# Reading a Helical Groove: Binder Design Against a Staphylococcal Recombinase

An arginine near one end of a long, largely greasy helix gives this site its character: a positive charge beside a surface that otherwise favors oily side chains. The target is a recombinase family protein from *Staphylococcus*, and the binder is a small helical protein of 63 residues. Every structure and outcome here is computed, not measured, so real experiments could tell a different story.

Target sequence: MRKIGYARVPYTDQNLDVEITHLLINGCDLVFSEKVNIYSKNQIELKSCLEELKENDILVINDLKTLGLTPKQFMDFIDNEIISKNLHLEVLNLNINTQNEYGQYFIRVFQMMLETAKVLVQERTSKGLKAAREKGRKGGRPQKV

Starting binder: SDEELDRIAREILREIPEQYEGDPLDDFGDDPDEFIRELMGNEDFRRRSRPEVERVLRARRRR

Here is the predicted structure of the unmutated complex.
């Protein structure tokens, strides 16, 4: 069982060494890192990091923004890259680790809340768009009641 | 207590916008406080989330 860190910053705006040092101080055995534009799909070092991880290893990131994923992509990432491969995730700024019950329940509650919120937003957006088309440009803001 | 469970649920919900800041496709980043209030006021959301929030609370107490 190893702790393998991954750090990512934009090309020009942040010091990658600070991110790497934080991961090392928190017990990472290896650290993969890259400077990648936030609009780029090519996170080559993340792919290499994921290929290095073996069963029971812990992927360590400083925060969820490091992965560069949308909320939906994060939910898919947890299921496909962590849980299905019997890996663990540690997120340092949330102080969670899926090796313990708190981290496991936190991630599941986080995912369930995100999924439910998405459904509720989609329902409201569909109704709003439909109403707007039928009434033209009458409305705008939701009523406060 | 229901108040304690609601507090924990709000803590988790607040982390969602904070963790996705800078994501160009993040639907939750516009007004996190209003979004949280809407979710916490939804009966179906509260009913689905309560058992899981209770598990988080119990696990937190063991730490």
């Amino acid at each position: 069982m190893r702790k393998i860190g991954y750090a990512r910053v934009p090309y020009t705006d942040q010091n990658l060494d600070v991110e790497i040092t934080h991961l090392l101080i928190n017990g990472c055995d290896l650290v993969f890192s890259e400077k990648v534009n936030i609009y780029s799909k090519n996170q080559i070092e993340l792919k290499s990091c994921l290929e290095e991880l073996k069963e029971n290893d812990i992927l360590v990131i400083n925060d969820l923004k490091t992965l560069g994923l949308t909320p939906k992509q994060f939910m898919d990432f947890i299921d496909n890259e962590i849980i299905s491969k019997n890996l663990h995730l540690e997120v340092l700024n949330l102080n969670i680790n899926t090796q313990n019950e708190y981290g496991q329940y936190f991630i599941r509650v986080f995912q369930m809340m995100l999924e439910t919120a998405k459904v509720l937003v989609q329902e409201r957006t569909s109704k709003g768009l439909k109403a707007a088309r039928e009434k033209g440009r009458k409305g705008g803001r939701p009523q406060k009641v | 207590s229901d108040e304690e469970l609601d507090r924990i649920a709000r803590e988790i919900l607040r982390e969602i916008p904070e963790q996705y800041e800078g994501d160009p496709l993040d639907d939750f980043g516009d007004d996190p406080d209003e979004f949280i209030r809407e979710l916490m006021g939804n009966e179906d959301f509260r009913r689905r989330s309560r058992p899981e929030v209770e598990r988080v609370l119990r696990a937190r107490r063991r730490r």

That arginine is the target's R124. Along the same helical stretch lie the target's Y102, Y105, F106, V109, F110, M113, A117 and L120, with L64, P71 and L94 at the edges. In the starting model, the binder's I12 packs against F106, V109 and M113, while its E38 forms a salt bridge with R124. Each design below is compared with the parent sequence, the best design so far.

## 1. E to L at position 38

What happens if the helix 3 residue facing the target's R124 swaps its negative charge for a greasy side chain? Predicted affinity barely moves, and the parent sequence stays. E38 had a salt bridge with R124. The model gives no dependable placement for L38, so its new contacts can't be read. Perhaps leucine's affinity for oily neighbors such as the target's L120 offsets the lost charge pairing.

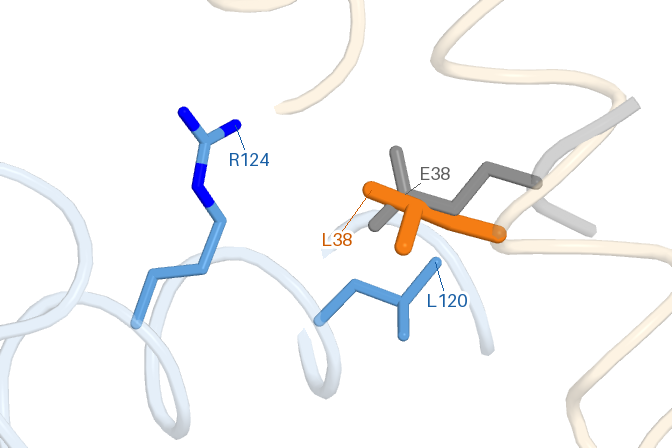
E to L at position 38, with the old side chain in gray, the new one in orange and the target's L120 and R124 in blue. Here and below, any dashes link polar atoms that lie close in one sampled model; some don't hold up in repeat predictions, and the text doesn't count them.

## 2. R to E at position 48

Can helix 4 tolerate a reversed charge at position 48, near the target's M112 and T116? Computed binding goes down, so the edit is dropped. R48 made only glancing contact with those two residues, and E48 has no reliable modelled position. The target's acidic E115 lies on the same stretch of helix, so a negative charge here may be repelled.

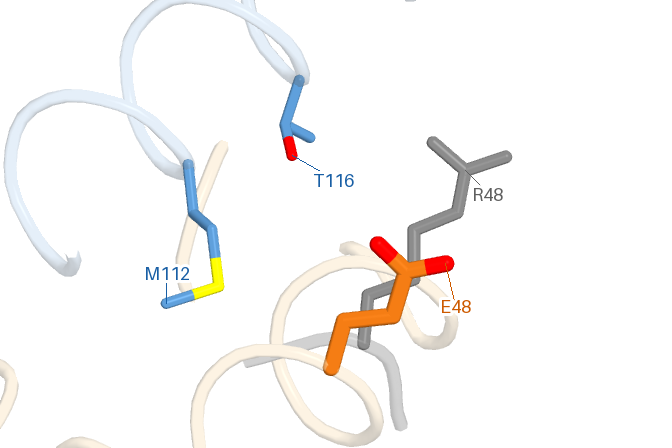
R to E at position 48, shown with the target's M112 and T116.

## 3. F to E at position 28

Does the loop residue F28 need to be aromatic, or would a charged glutamate do? Predicted affinity falls, and F28 remains. In the parent sequence it rests against the target's A117. The variant's pose is too uncertain to show what replaces that contact, but a charged side chain is probably a poor substitute for a greasy ring here.

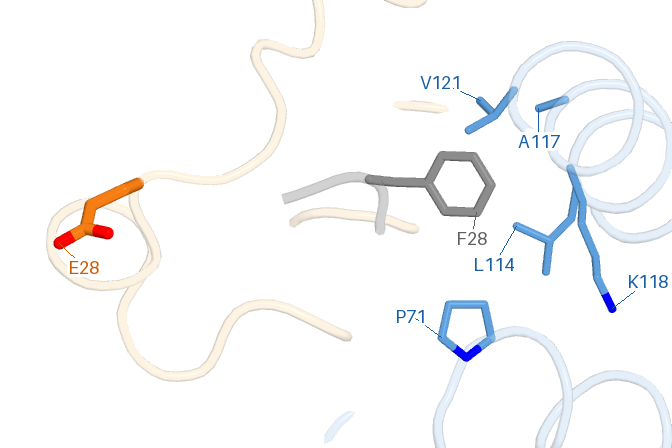
F to E at position 28, laid onto the parent's pose, near the target's P71, L114, A117, K118 and V121.

## 4. R to A at position 55

How much does the long side chain of R55, on helix 5, contribute? Trimmed to alanine, it takes computed binding down with it, and the parent sequence is kept. R55 lay against the target's Y105. Alanine is much shorter and probably can't cover the tyrosine in the same way, though the model doesn't settle on a pose that would confirm this.

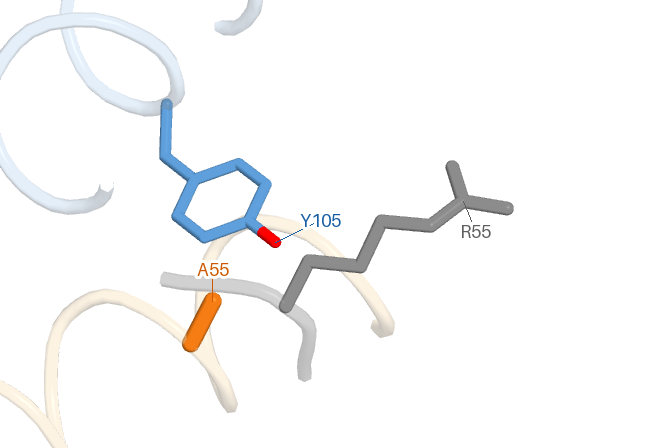
R to A at position 55, shown with the target's Y105.

## 5. I to D at position 12

Could helix 1 carry an acid at position 12, facing the target's F106, V109 and M113? The design does worse: its predicted affinity falls, and I12 stays. Isoleucine packed against all three of those target residues. Aspartate is smaller and charged, so it likely pays a price for sitting among oily side chains. No firm pose emerges for the variant.

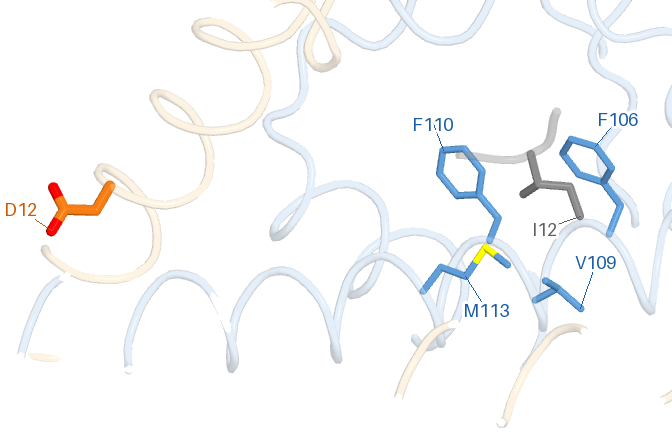
I to D at position 12, laid onto the parent's pose, with the target's F106, V109, F110 and M113.

## 6. F to L at position 45

If a greasy residue is kept on helix 4 but its ring is removed, is that enough? Not according to the model, where computed binding drops and F45 is retained. The phenylalanine packed on the target's M113 and T116. Leucine is still oily but smaller and not aromatic, so it may fill the space less well. Its actual contacts remain unclear.

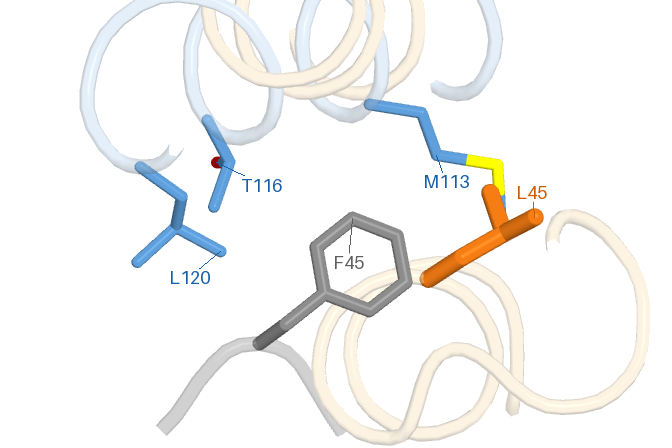
F to L at position 45, laid onto the parent's pose, near the target's M113, T116 and L120.

## 7. R to H at position 48

Position 48 again: would histidine, a milder change than glutamate, serve in place of arginine? Predicted affinity falls here too, leaving R48 in place. Its contacts with the target's M112 and T116 were slight, and H48 can't be placed with confidence. Histidine is shorter and mostly uncharged at neutral pH, so both designs at this position weaken the positive charge near the target's E115, a plausible common cause.

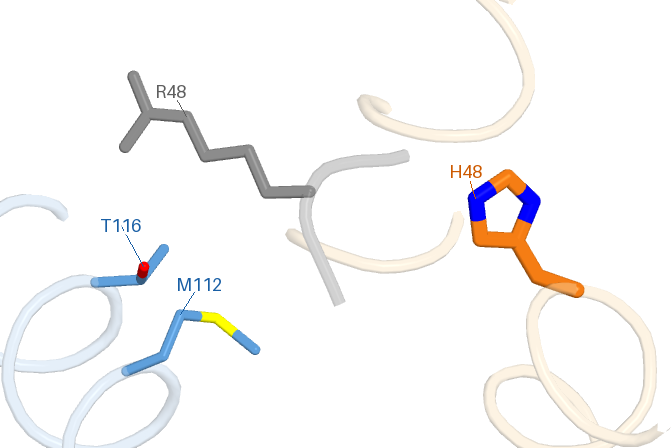
R to H at position 48, laid onto the parent's pose, with the target's M112 and T116.

## 8. P to I at position 24

P24, on helix 2, has no steady contact with the target. What if it becomes isoleucine? Computed binding goes up, and the edit is carried forward. I24 now packs on the target's L114, a natural match of greasy surfaces that may help. Elsewhere, F28 gains contact with L120 and R124, and P17 with L64. There is a cost: Q19 loses its packing and hydrogen bond at L64, along with a backbone pairing to K65.

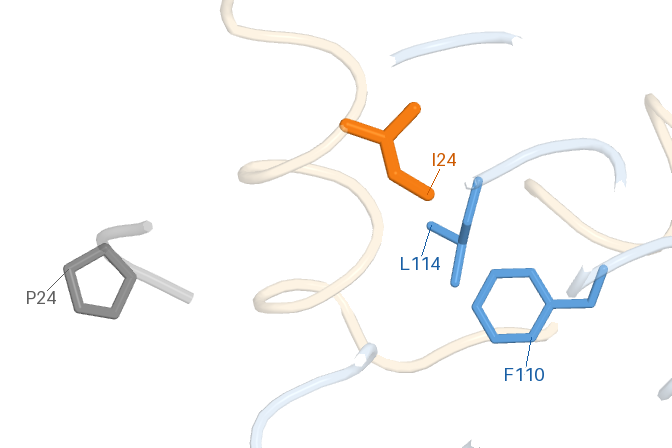
P to I at position 24, with the old binder laid onto the new pose and the target's F110 and L114 drawn.

## 9. Three edits, at positions 23, 27 and 52

What do D to E at position 23 on helix 2, D to P at position 27 and E to D at position 52, both in loops, do together? Predicted affinity rises, and all three join the parent sequence. E23 packs on the target's P71, which D23 only grazed. P27 keeps its contact with V121 but loses a backbone hydrogen bond to R124. D52 keeps its salt bridge with R108 and its contact with Y105. The longer side chain at position 23 may help, but these edits were never separated, so none can claim the credit.

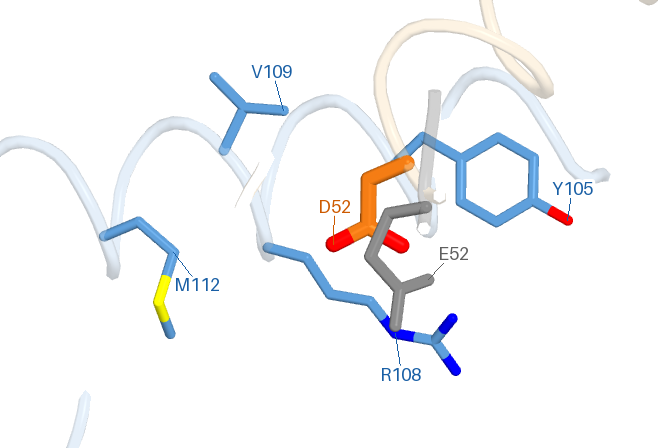
E to D at position 52, with the target's Y105, R108, V109 and M112.

## 10. Q to E at position 19

Now that Q19 has lost its steady contacts, does giving it a negative charge matter? It seems to: computed binding climbs, and E19 is kept. Yet E19 doesn't touch the target steadily either. Instead the whole pose shifts. I8 gains contact with the target's Y102 and F106, and E11 with L94, while A9, I16 and P17 each give up a contact. The contacts don't show how the new charge causes this.

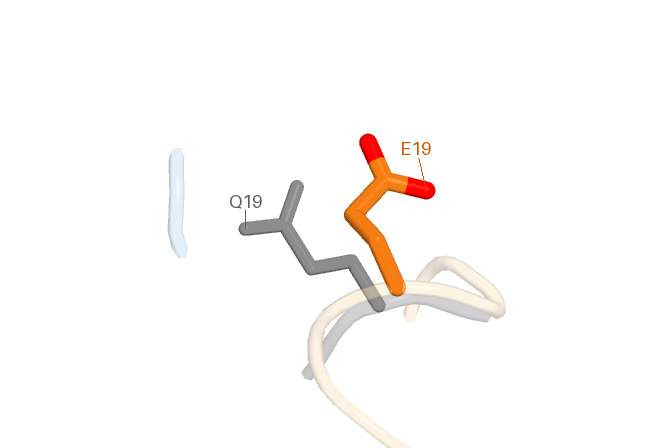
Q to E at position 19, with the old binder laid onto the new pose and no target residue close enough to draw.

## 11. Three edits, at positions 5, 8 and 20

Can the binder absorb L to Y at position 5 and I to V at position 8, both on helix 1, plus Y to R at position 20 on helix 2? Predicted affinity falls steeply, and all three are discarded. L5 packed on the target's V109; I8 on Y102, Y105, F106 and V109; Y20 on T70 and P71. The design swaps size at two greasy positions and puts a charge in place of a ring at the third. Any of these could hurt, and without a dependable pose the blame can't be divided.

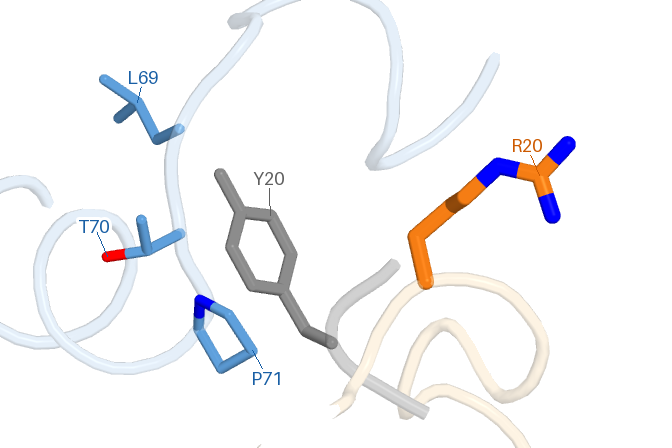
Y to R at position 20, laid onto the parent's pose, near the target's L69, T70 and P71.

## 12. V to G at position 53

V53 lies on helix 5 without a steady target contact. Can it shrink to glycine, a residue that usually loosens helices? Surprisingly, perhaps, computed binding improves, and G53 enters the parent sequence. Glycine makes no steady contact of its own. The one gain is distant: the binder's E4 now packs on the target's Y105. That alone hardly explains the result.

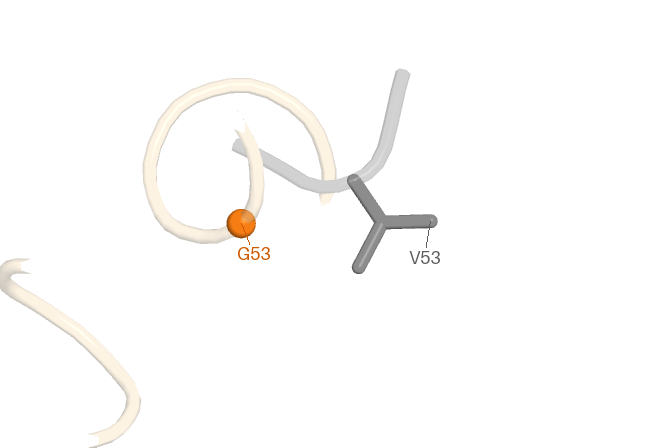
V to G at position 53, with the old binder laid onto the new pose and no target residue close enough to draw.

## 13. Three edits, at positions 48, 50 and 51

What if R to I at position 48 on helix 4 is combined with R to E at position 50 and P to V at position 51, in the loop that follows? Predicted affinity falls sharply, and the parent sequence stands. R48 had a salt bridge with the target's E115. I48 loses it, though it packs on Y105, R108 and M112. The backbone hydrogen bond from position 50 to R108 disappears, as does P51's contact with Y105. The binder also adopts a different pose. Losing the charge pairing may contribute, but the edits can't be told apart.

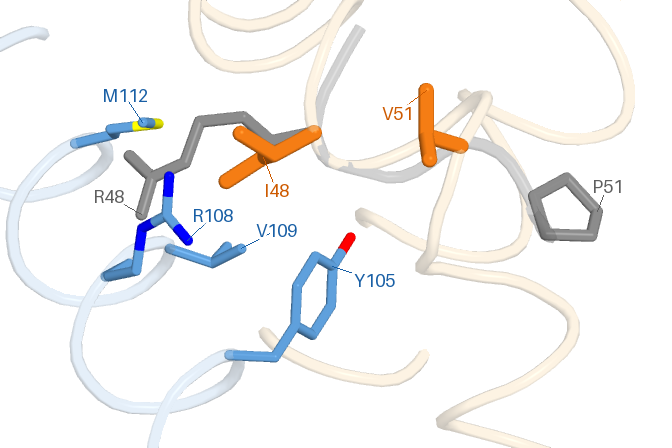
R to I at position 48 and P to V at position 51, with the old binder laid onto the new pose and the target's Y105, R108, V109 and M112 drawn.

## 14. Three edits, at positions 15, 26 and 51

How does the interface respond to E to R at position 15 on helix 1, D to S at position 26 on helix 2 and P to A at position 51 in a loop? Computed binding goes down, and none is kept. E15 had a hydrogen bond to the target's N93 and packed on L94. R15 still packs on L94 and bonds to its backbone instead. A51 loses P51's contact with Y105, possibly because it is smaller, while position 26 touches nothing steadily before or after. The pose shifts too, so the cause remains shared.

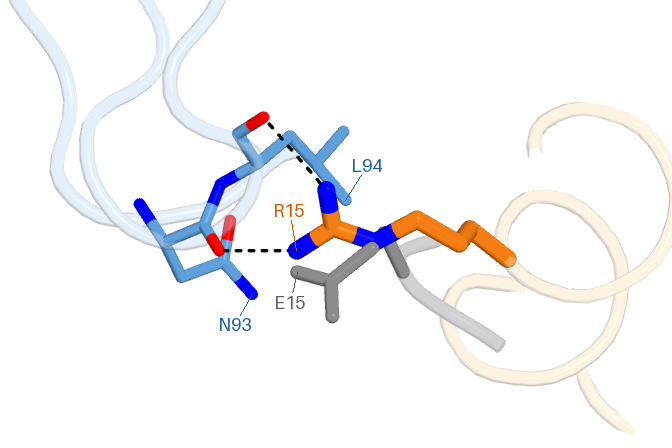
E to R at position 15, with the old binder laid onto the new pose and the target's N93 and L94 drawn.

## 15. D to R at position 44

Does a charge reversal matter at D44, a helix 4 residue with no steady target contact? The model says it matters a great deal: predicted affinity plunges, and D44 stays. R44 makes no steady contact either, but the pose shifts. E15 loses its hydrogen bond to the target's N93, I16 its contact with P71, and P27 its contact with R124. D44 sits just before a run of arginines in the binder, so another positive charge may unsettle that region.

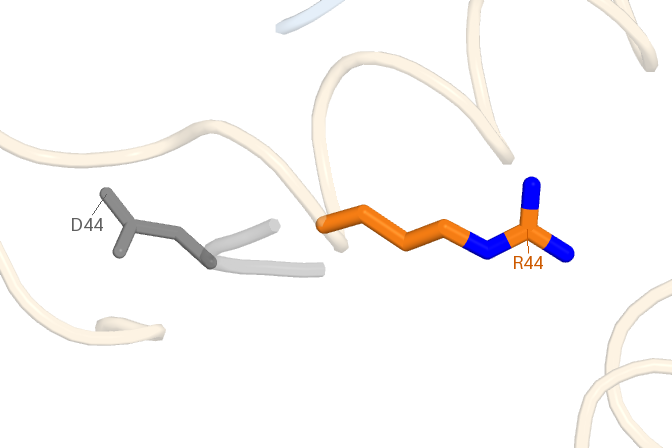
D to R at position 44, with the old binder laid onto the new pose and no target residue close enough to draw.

## 16. I to T at position 12

Would threonine, uncharged and gentler than aspartate, be accepted at position 12? Computed binding goes down heavily, and I12 is retained. In this parent sequence it packs on the target's F106, V109, F110 and M113. Threonine is more polar and a little smaller, so, like aspartate, it probably suits this oily pocket poorly. The variant has no well-defined pose to examine.

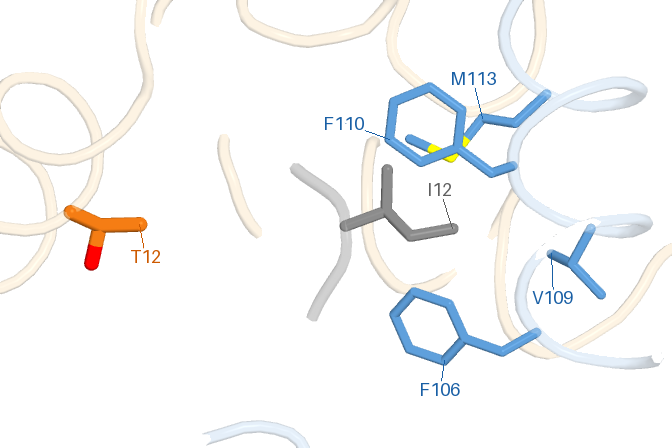
I to T at position 12, laid onto the parent's pose, with the target's F106, V109, F110 and M113.

## 17. D to L at position 30

Finally, can the loop residue D30, which has no steady target contact, become greasy? Predicted affinity drops by a large margin, and the edit is rejected. L30 finds no steady partner. A9, Y20 and I24 gain greasy contacts, but E38 loses its salt bridge with the target's R124, and P27 and F35 lose packing. The broken charge pair may contribute, yet replacing E38 itself changed little earlier, so the contacts leave much unexplained.

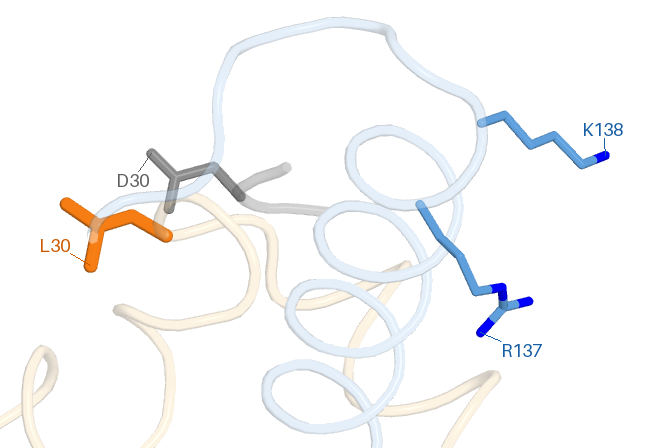
D to L at position 30, with the target's R137 and K138 drawn.

## What this target wants from a binder

The best design overall is the parent sequence that took in V to G at position 53. It is predicted to bind far better than the starting design.

Final binder: SDEELDRIAREILREIPEEYEGEILDPFGDDPDEFIRELMGNEDFRRRSRPDGERVLRARRRR

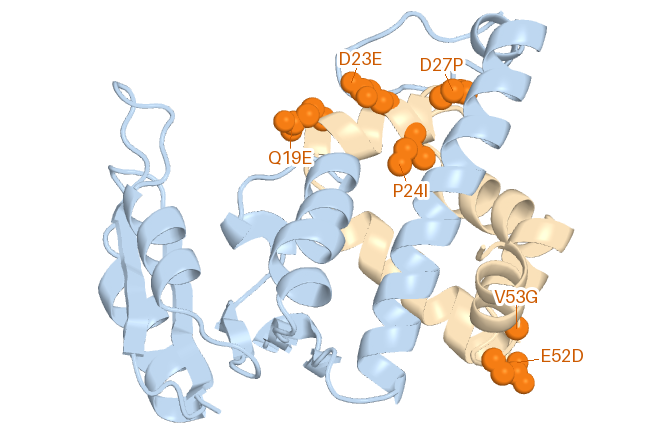
The whole final complex, with the target in pale blue, the binder in pale orange and the side chains that differ from the start as orange spheres.

The predictions favor a greasy core on helix 1. I12 is its clearest case: both aspartate and threonine lower computed binding against the target's F106, V109, F110 and M113. L5 and I8 pack nearby, though their edits were tried only in company. Aromatic rings are favored at F28 and F45, where glutamate and leucine respectively do worse. Isoleucine at position 24 also looks favorable.

Around this core, charge matters. Position 48 seems to want arginine, near the target's acidic E115; glutamate and histidine both fare worse, and isoleucine fails as part of a group. R55 is favored over alanine beside Y105. Opposite R124, E38 offers a sensible charge match, but leucine ranks about the same, so that position looks flexible.

The predictions advise against polar or charged side chains in the oily pocket, and against treating residues without contacts as free to change. D44 and D30 touch nothing steadily, yet replacing either is costly, while edits at Q19 and V53 help. Such positions are best tested one at a time, since grouped edits leave the cause in doubt.